The target is a bacterial YbaK/aminoacyl-tRNA synthetase-associated domain-containing protein.

Target sequence: MYQKVVDQLNELGIPFQIVEHEPVLTTEQADRFIEGIEGVRTKTMFLTNKKKRNFYLVIIDDAKRLDMDVFKEIVEENRIKMASAETLNDKMMLLPGTVSPFGLLNNRDKDIQVYFDQEIVSEERMCFHPNTNEKTIFVNTEDLFTFLKEIGYEPHVIQL

Starting minibinder: DVEVEIEIRDDAVIVIIYLDGAPIVIVEFYRPKGFSAREIRRRLKEAERMKERARRLLEELLEERRRRRRQ

Structure prediction before any mutation:
Amino acid sequence: MYQKVVDQLNELGIPFQIVEHEPVLTTEQADRFIEGIEGVRTKTMFLTNKKKRNFYLVIIDDAKRLDMDVFKEIVEENRIKMASAETLNDKMMLLPGTVSPFGLLNNRDKDIQVYFDQEIVSEERMCFHPNTNEKTIFVNTEDLFTFLKEIGYEPHVIQL
Amino acid sequence: DVEVEIEIRDDAVIVIIYLDGAPIVIVEFYRPKGFSAREIRRRLKEAERMKERARRLLEELLEERRRRRRQ
Repeated sequence: MYQKVVDQLNELGIPFQIVEHEPVLTTEQADRFIEGIEGVRTKTMFLTNKKKRNFYLVIIDDAKRLDMDVFKEIVEENRIKMASAETLNDKMMLLPGTVSPFGLLNNRDKDIQVYFDQEIVSEERMCFHPNTNEKTIFVNTEDLFTFLKEIGYEPHVIQL
Repeated sequence: DVEVEIEIRDDAVIVIIYLDGAPIVIVEFYRPKGFSAREIRRRLKEAERMKERARRLLEELLEERRRRRRQ
């Protein structure tokens, strides 16, 4: 998974930065090393409707809570829920807690709709934890959108 | 003891920070179209700042160890 992301970013000519730290460091200690590295911290949620016919990837600020009622109205669904670990693995080959937009590289059906909260799109750079809290990928917001389009997804920007 | 290793490749600059001979942080900058001389100087300057932050971390760890031994 991780090497596949790196290879694709390089193939597309997209600059990016990776920070990796050993587990011996506390989260606070590691944060001191990356303090000067810019990027809005994000979280990514994989959602589905009741019938499991529609799939959604929603990216918001890590500190923010997704308003499910707002999102349901925007995508015109009566019921939206977190997708199961089985569905996540089937659709993107990911485990719970490792979800990021880069998982779309493994979505063979190209059947996941991608939504970004407008709030984070205004930031120049975003960062993600694609495999573990010990690795962080930083990429420019415009380049992330280029990446998604090149692999077959049209990102939607909405207000949550 | 804090050491910093910098590896420069055509499309990457790799900064490795060592504490007592063990790597503790790896920072990788990827630029598929290559780095300008200005960008290389910027990365070297950043590596020096990271080295100073690591020295302060080492000093804090050593001070904590000394307090434990006095008890």

All structures and changes in binding described here were predicted by computer, and none was measured in the lab.

## Step 1: Glu28Arg

The binder mutation Glu28Arg left predicted binding essentially unchanged. Position 28 lies on the binder's third strand, where its backbone hydrogen-bonded to target Ile18 with either side chain. Glutamate had placed a negative charge near target Glu20, and arginine turned that into a salt bridge. However, binder Arg53 lost its hydrogen bond to the backbone of target Arg32. The two effects may have cancelled, or the charge pair may have been worth little. The starting design remained the running best.

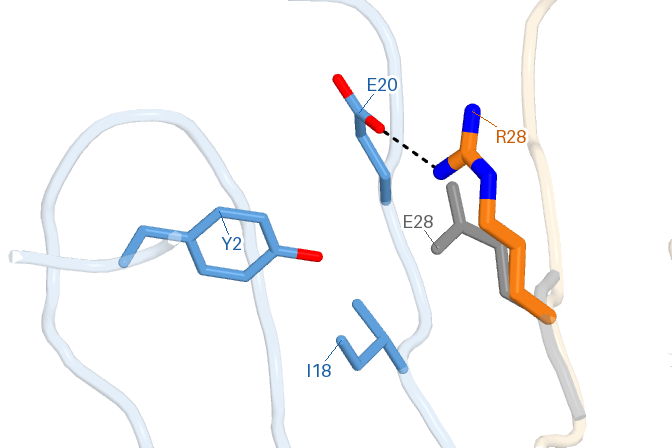
Glu28Arg near target Tyr2, Ile18 and Glu20, with the old side chain in gray, the new one in orange and target residues in blue. Throughout, dashed lines are the polar contacts of just the one model drawn; the text follows the consensus of the predictions, so the two can differ.

## Step 2: Tyr30Thr

Tyr30Thr was inferior by the score and was dropped. Binder Tyr30, further along the third strand, had formed a backbone hydrogen bond with target Phe16 while its side chain rested against Phe16 and Ile18. With threonine, the model could not place the binder reliably. Threonine suits a strand but is much smaller, so the ring's cover of these hydrophobic residues was probably what was missed.

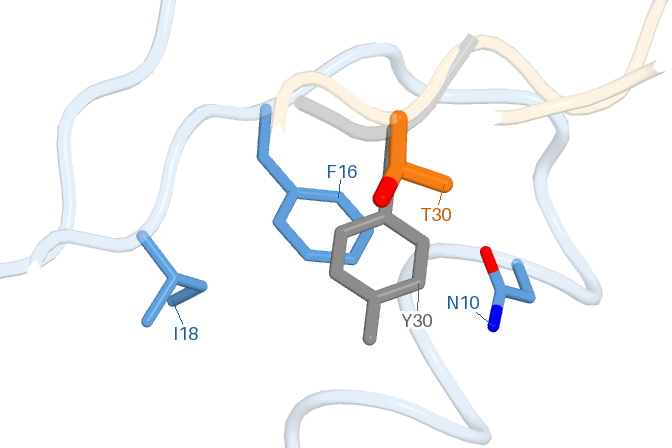
Tyr30Thr with target Asn10, Phe16 and Ile18.

## Step 3: Leu58Glu

Leu58Glu came out ahead in the prediction and became the running best. Position 58, on the binder's helix, had no consistent contact with the target as either residue. Nearby, binder Met50 came into contact with target Phe33 while binder Leu57 lost touch with it. A small shift of the helix is possible, but the contacts do not clearly explain the gain.

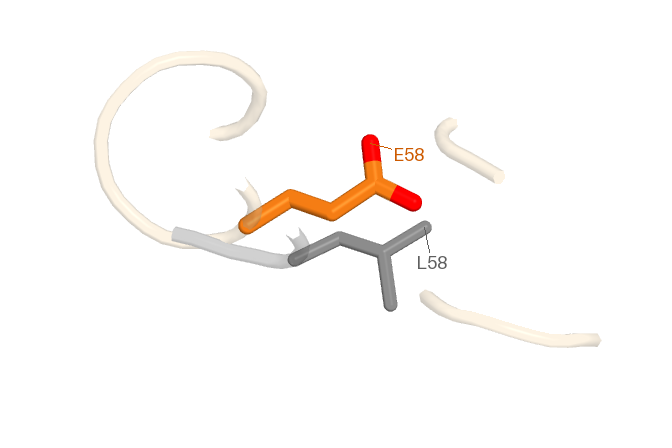
Leu58Glu, with no target residue close enough to be drawn.

## Step 4: Pro32Leu

Pro32Leu was predicted to diminish binding sharply and was rejected. Binder Pro32, in the loop after the third strand, had nestled against target Asn10, Gly13 and Ile14. The leucine variant had no dependable bound arrangement. Proline is compact and restricts its own backbone, so leucine may have both loosened the loop and been too bulky for this spot.

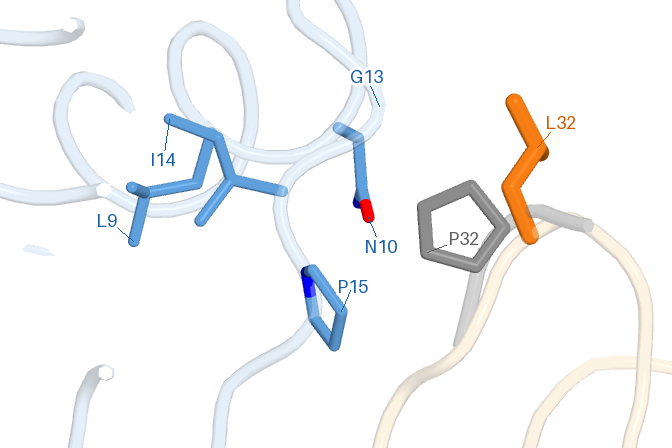
Pro32Leu with target Leu9, Asn10, Gly13, Ile14 and Pro15.

## Step 5: Ile26Ala/Tyr30Arg/Arg31Lys/Leu61Glu

The combination Ile26Ala/Tyr30Arg/Arg31Lys/Leu61Glu came out far behind in the prediction and was discarded. On the binder's third strand, Ile26 had shared a backbone hydrogen bond with target Glu20, and Tyr30 had covered target Phe16 and Ile18. The binder's loop residue Arg31 had leaned on target Pro15, and its helical Leu61 had grazed target Gln29.

After the mutations, the binder's placement was too uncertain to read contacts from. Losing Tyr30 is a plausible contributor given step 2, but the blame cannot be divided among four simultaneous changes.

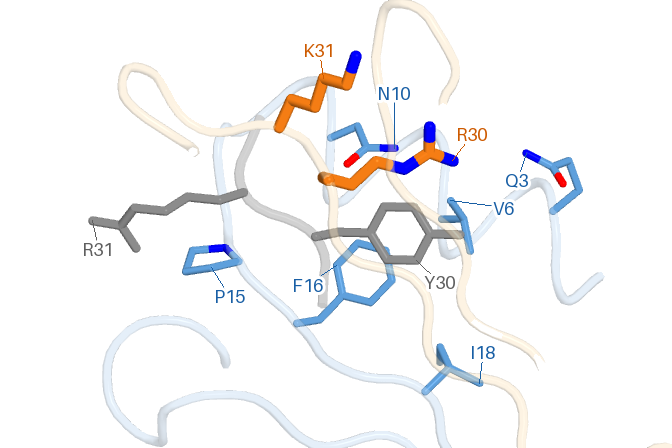
Tyr30Arg and Arg31Lys with target Gln3, Val6, Asn10, Pro15, Phe16 and Ile18.

## Step 6: Glu46Asp

Glu46Asp made no appreciable difference to the score and was not kept. From the binder's helix, Glu46 had only brushed target Gln17 and Ile37, and the shorter aspartate made no lasting contact. Binder Leu57 regained target Phe33 while binder Met50 lost it. This reversed the exchange seen in step 3 at no evident cost, suggesting that the exchange was not the source of that gain.

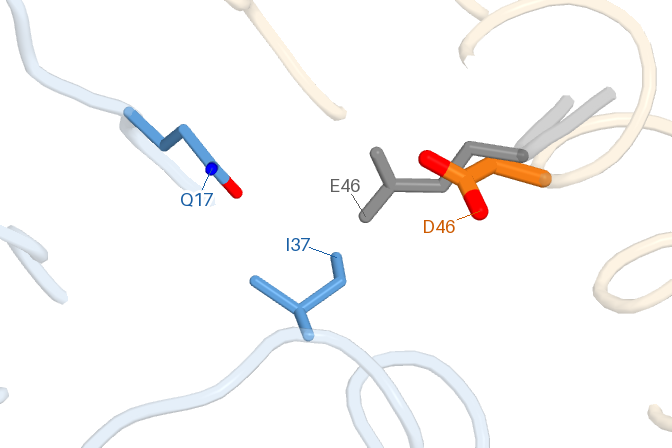
Glu46Asp with target Gln17 and Ile37.

## Step 7: Lys51Leu

With Lys51Leu, the prediction stayed about level, and the running best was retained. Neither side chain at this helix position engaged the target consistently, which fits the indifference to swapping a charge for a hydrophobic group. Binder Arg43 came near the similarly charged target Arg125, without a noticeable net penalty.

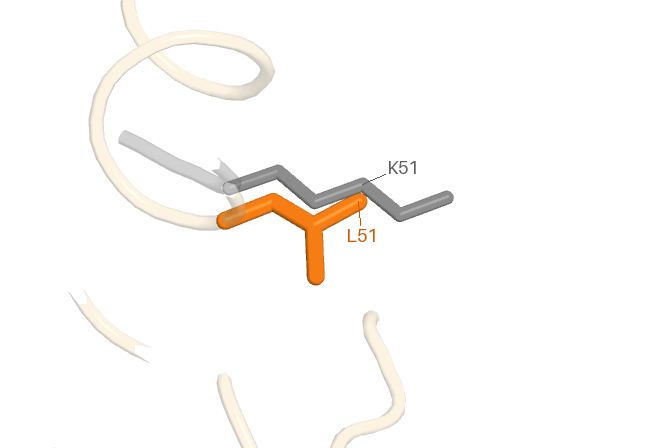
Lys51Leu, with no target residue near enough to show.

## Step 8: Pro23Val

Pro23Val was neutral by the score and was set aside. At the start of the binder's third strand, proline and valine each made only glancing contact with target Glu22. Valine generally favors strands more than proline does, but that brought no visible benefit at this edge of the interface.

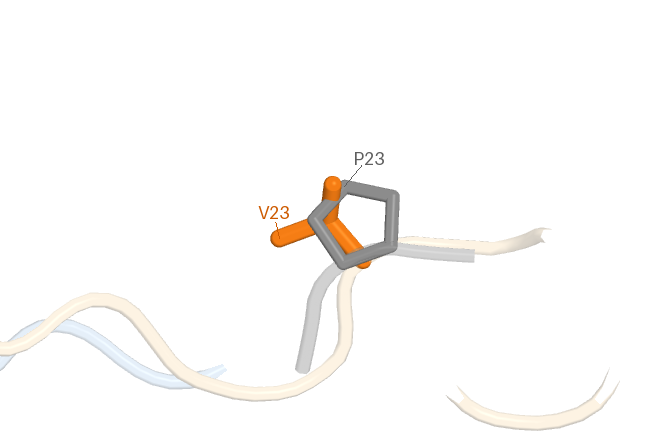
Pro23Val, with no target residue within drawing range.

## Step 9: Val27Ile

Val27Ile was predicted to boost binding and joined Leu58Glu in the running best. Binder Val27, in the middle of the third strand, had lain against target Gln17 and Val19. Isoleucine kept only the Val19 contact, while binder Met50 gained one with target Ile37. Isoleucine retains valine's strand-friendly branching and adds one carbon, which may have filled the space between binder and target more snugly.

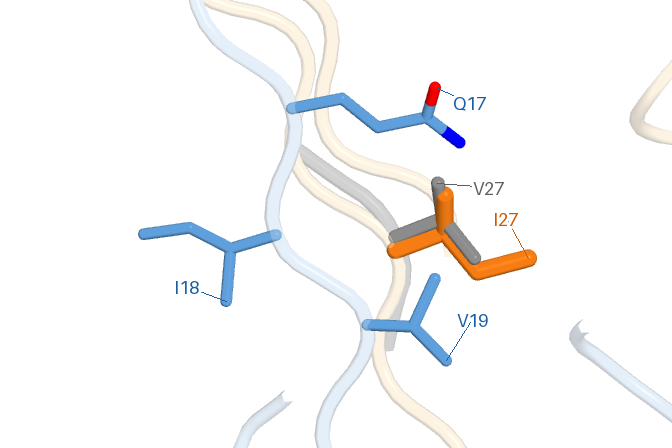
Val27Ile with target Gln17, Ile18 and Val19.

## Step 10: Leu57Thr

Leu57Thr came out behind in the prediction and was not adopted. Both side chains reached from the binder's helix to target Gln29, but in the threonine variant binder Met50 no longer met target Phe33. Threonine is smaller, more polar and less suited to a helix than leucine, so it may have weakened the helix's fit against this part of the target.

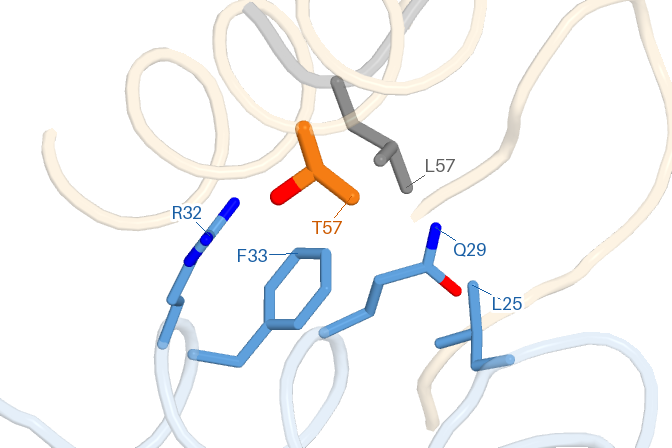
Leu57Thr with target Leu25, Gln29, Arg32 and Phe33.

## Step 11: Arg53Ile

Arg53Ile was superior by the score and was carried forward. From the binder's helix, Arg53 had hydrogen-bonded to the backbone of target Arg32, Phe33 and Glu35, and had also rested on Phe33. Isoleucine gave up those hydrogen bonds and sat against Arg32 and Phe33. A compact hydrophobic group apparently suited this surface better. Hydrogen bonds from a long, flexible side chain can be worth less than they look, since they replace bonds to water and require the side chain to hold still.

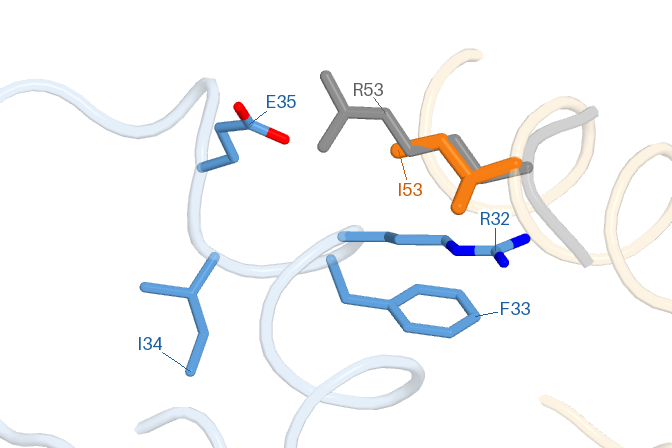
Arg53Ile with target Arg32, Phe33, Ile34 and Glu35.

## Step 12: Ile26Lys

Ile26Lys scored on a par with the running best and was not retained at this step. The backbone hydrogen bond between binder position 26 and target Glu20 persisted, as expected for a bond that does not involve the side chain. Lysine formed no salt bridge, despite the nearby target Glu20 and Glu22. Binder Ile17 lost its contact with target Phe33 at no apparent cost.

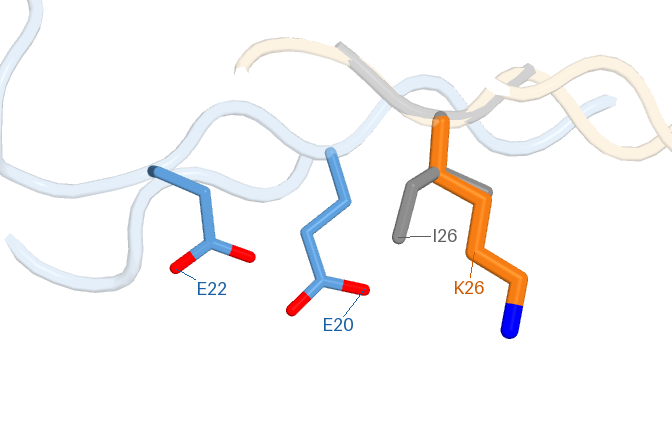
Ile26Lys with target Glu20 and Glu22.

## Step 13: Ile17Phe

The Ile17Phe variant was inferior by the score and was abandoned. Ile17, on the binder's second strand, had touched target Phe33, whereas phenylalanine found no stable contact with the target. That contact had also vanished in step 12 without a penalty, so its loss alone is a weak explanation. The larger ring may instead have fitted poorly among the surrounding binder side chains.

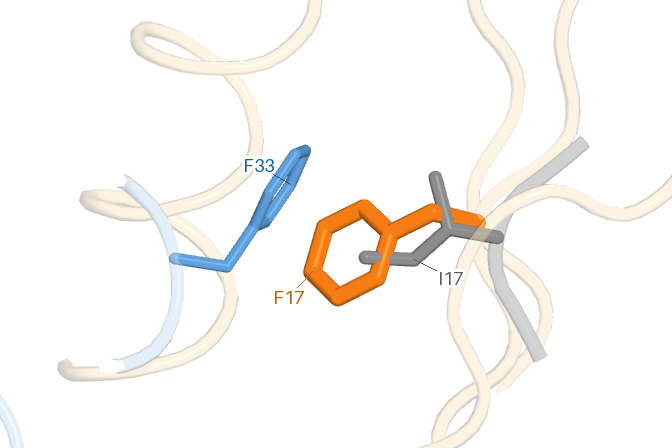
Ile17Phe with target Phe33.

## Step 14: Met50Tyr

Met50Tyr neither raised nor lowered predicted binding appreciably, so methionine stayed. On the binder's helix, Met50 had spanned target Phe33 and Ile37, while tyrosine contacted only Phe33. The position evidently tolerated an aromatic ring, whose contact with Phe33 may have made up for the loss of Ile37.

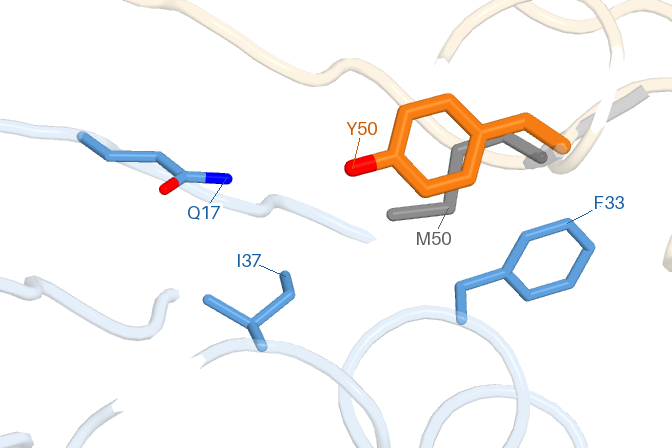
Met50Tyr with target Gln17, Phe33 and Ile37.

## Step 15: Ile26Lys/Phe29Trp/Arg31Gln/Lys51Leu

Together, Ile26Lys/Phe29Trp/Arg31Gln/Lys51Leu came out ahead in the prediction, and all four entered the running best. On the binder's third strand, Lys26 kept the backbone hydrogen bond to target Glu20, and Trp29 lay against target Gln17 as phenylalanine had. In the binder's loop, Gln31 only skimmed target Pro15, like the arginine before it, while helix position 51 still had no regular partner on the target. Elsewhere, binder Pro32 gained contact with target Pro15, and binder Ile17 lost target Phe33.

Ile26Lys and Lys51Leu had each been neutral alone, the latter in an earlier design. That makes the broader ring at 29 or the altered loop at 31 plausible contributors, but neither was tested separately, and the gain belongs to the set.

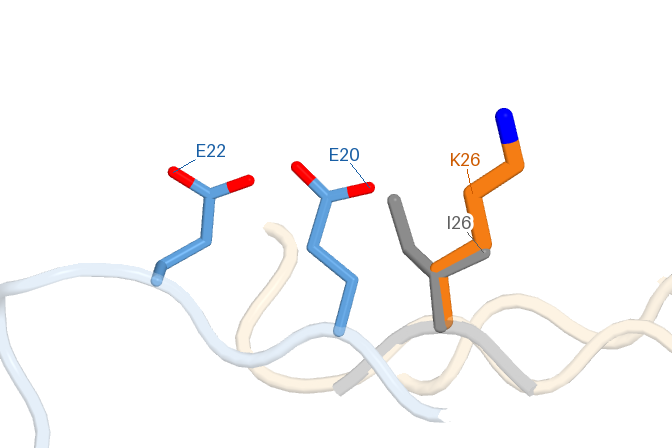
Ile26Lys with target Glu20 and Glu22.

## Step 16: Leu62Lys

Leu62Lys left the score about where it was and was passed over. This position on the binder's helix had no persistent target contact before or after. Although it resembled step 3 in replacing a leucine with a charged residue away from the interface, it did not repeat that gain.

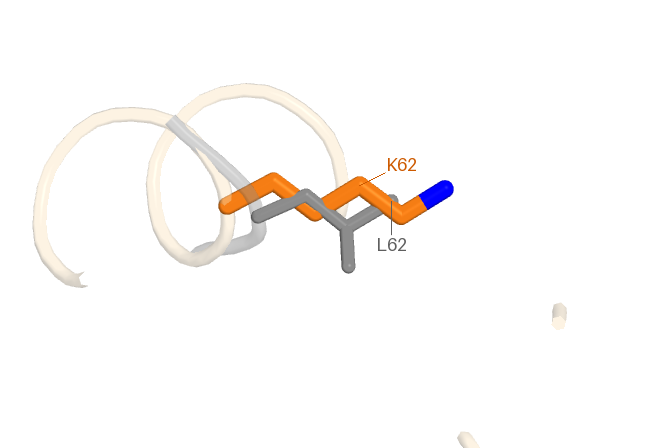
Leu62Lys, with no target residue close enough to appear.

## Step 17: Leu57Ile

For Leu57Ile, the prediction was effectively a tie, and leucine was kept. Isoleucine preserved the contact from the binder's helix to target Gln29 and also reached target Phe33. Like the threonine of step 10, it branches next to the backbone, yet it carried no penalty. Threonine's smaller size or polarity is therefore a likelier reason for that setback than its branching.

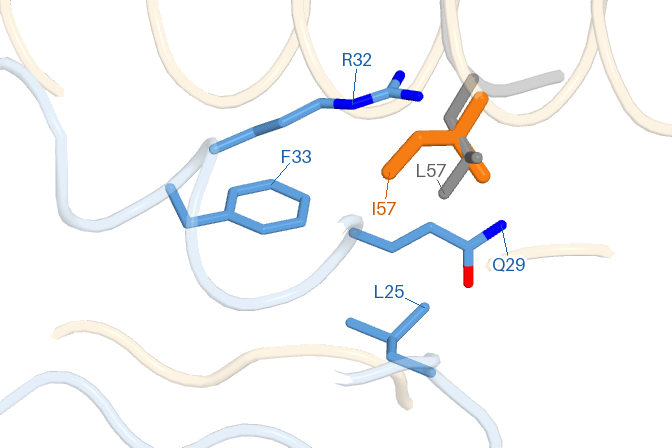
Leu57Ile with target Leu25, Gln29, Arg32 and Phe33.

## Step 18: Ala22Arg

Ala22Arg had little effect on predicted binding and was left out. At the beginning of the binder's third strand, neither alanine nor the much longer arginine held a contact with the target. The added positive charge found no partner there.

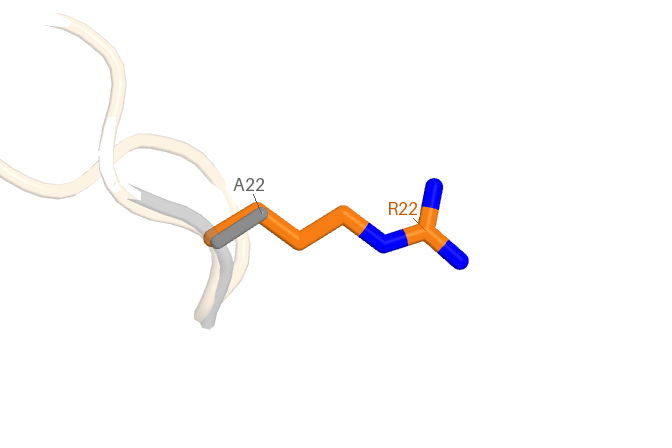
Ala22Arg, with no target residue near enough to draw.

## Step 19: Ile53Asn

Ile53Asn was predicted to diminish binding, so isoleucine remained. On the binder's helix, Ile53 had rested against target Arg32 and Phe33. Asparagine still touched Phe33 but exchanged the close fit against Arg32 for a hydrogen bond to its backbone. As in step 11, a polar residue that bonded to the target backbone fared worse than isoleucine, supporting the inference that this spot favors nonpolar contact.

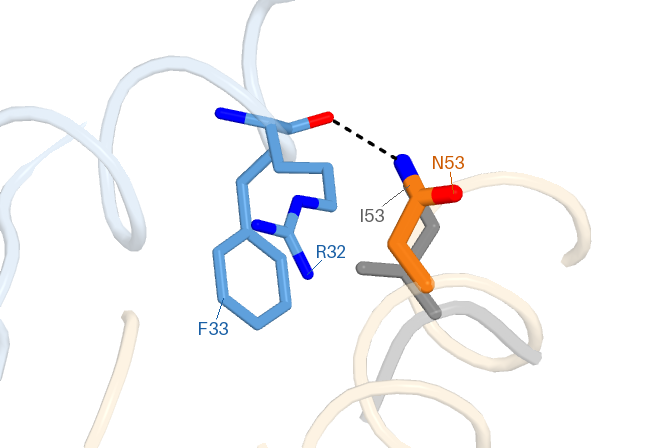
Ile53Asn with target Arg32 and Phe33.

## What the predictions favor

The best design overall came from step 15 and carried Ile26Lys/Val27Ile/Phe29Trp/Arg31Gln/Lys51Leu/Arg53Ile/Leu58Glu. It was far superior to the starting design by the score, and its interface was modelled with confidence.

Final minibinder: DVEVEIEIRDDAVIVIIYLDGAPIVKIEWYQPKGFSAREIRRRLKEAERMLEIARRLEEELLEERRRRRRQ

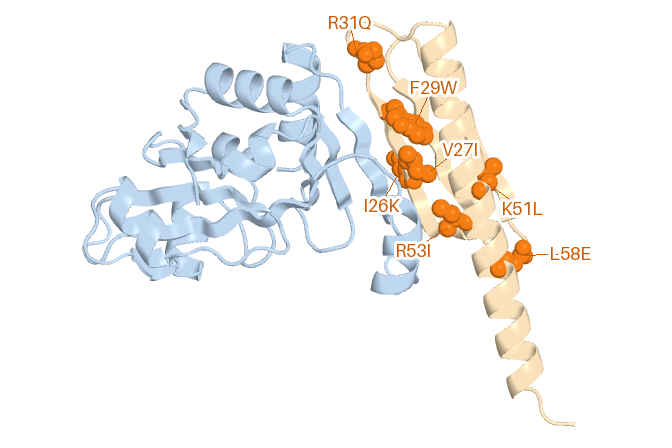
The whole final complex, with the target in pale blue, the binder in pale orange and side chains that differ from the start as orange spheres.

The predictions favor a binder that pairs a strand with the target's own. The backbones of binder Ile24, Lys26, Glu28 and Tyr30 hydrogen-bonded to target Glu22, Glu20, Ile18 and Phe16, respectively. Along this strand, the favored side chains were isoleucine at 27 against target Val19 and tyrosine at 30 against target Phe16. Position 29 held an aromatic ring against target Gln17 throughout, and Ile24 also touched target Leu25. Just beyond the strand, the model preferred proline at 32, fitted against target Asn10, Gly13, Ile14 and Pro15.

The predictions also favor nonpolar cover around target Phe33, supplied by binder Val25, Met50, Ile53 and Ala54. Position 50 accepted methionine or tyrosine, position 53 did best with isoleucine, and position 57, against target Gln29, accepted leucine or isoleucine. Binder Glu60 added a salt bridge to target Arg32, although its value was never tested.

The changes to avoid, by the model's account, are replacing binder Pro32 with leucine, shrinking Tyr30 to threonine, enlarging Ile17 to phenylalanine, and putting polar residues at 53 or threonine at 57. Positive charges placed near target Glu20 brought no predicted benefit on their own, even when a salt bridge formed.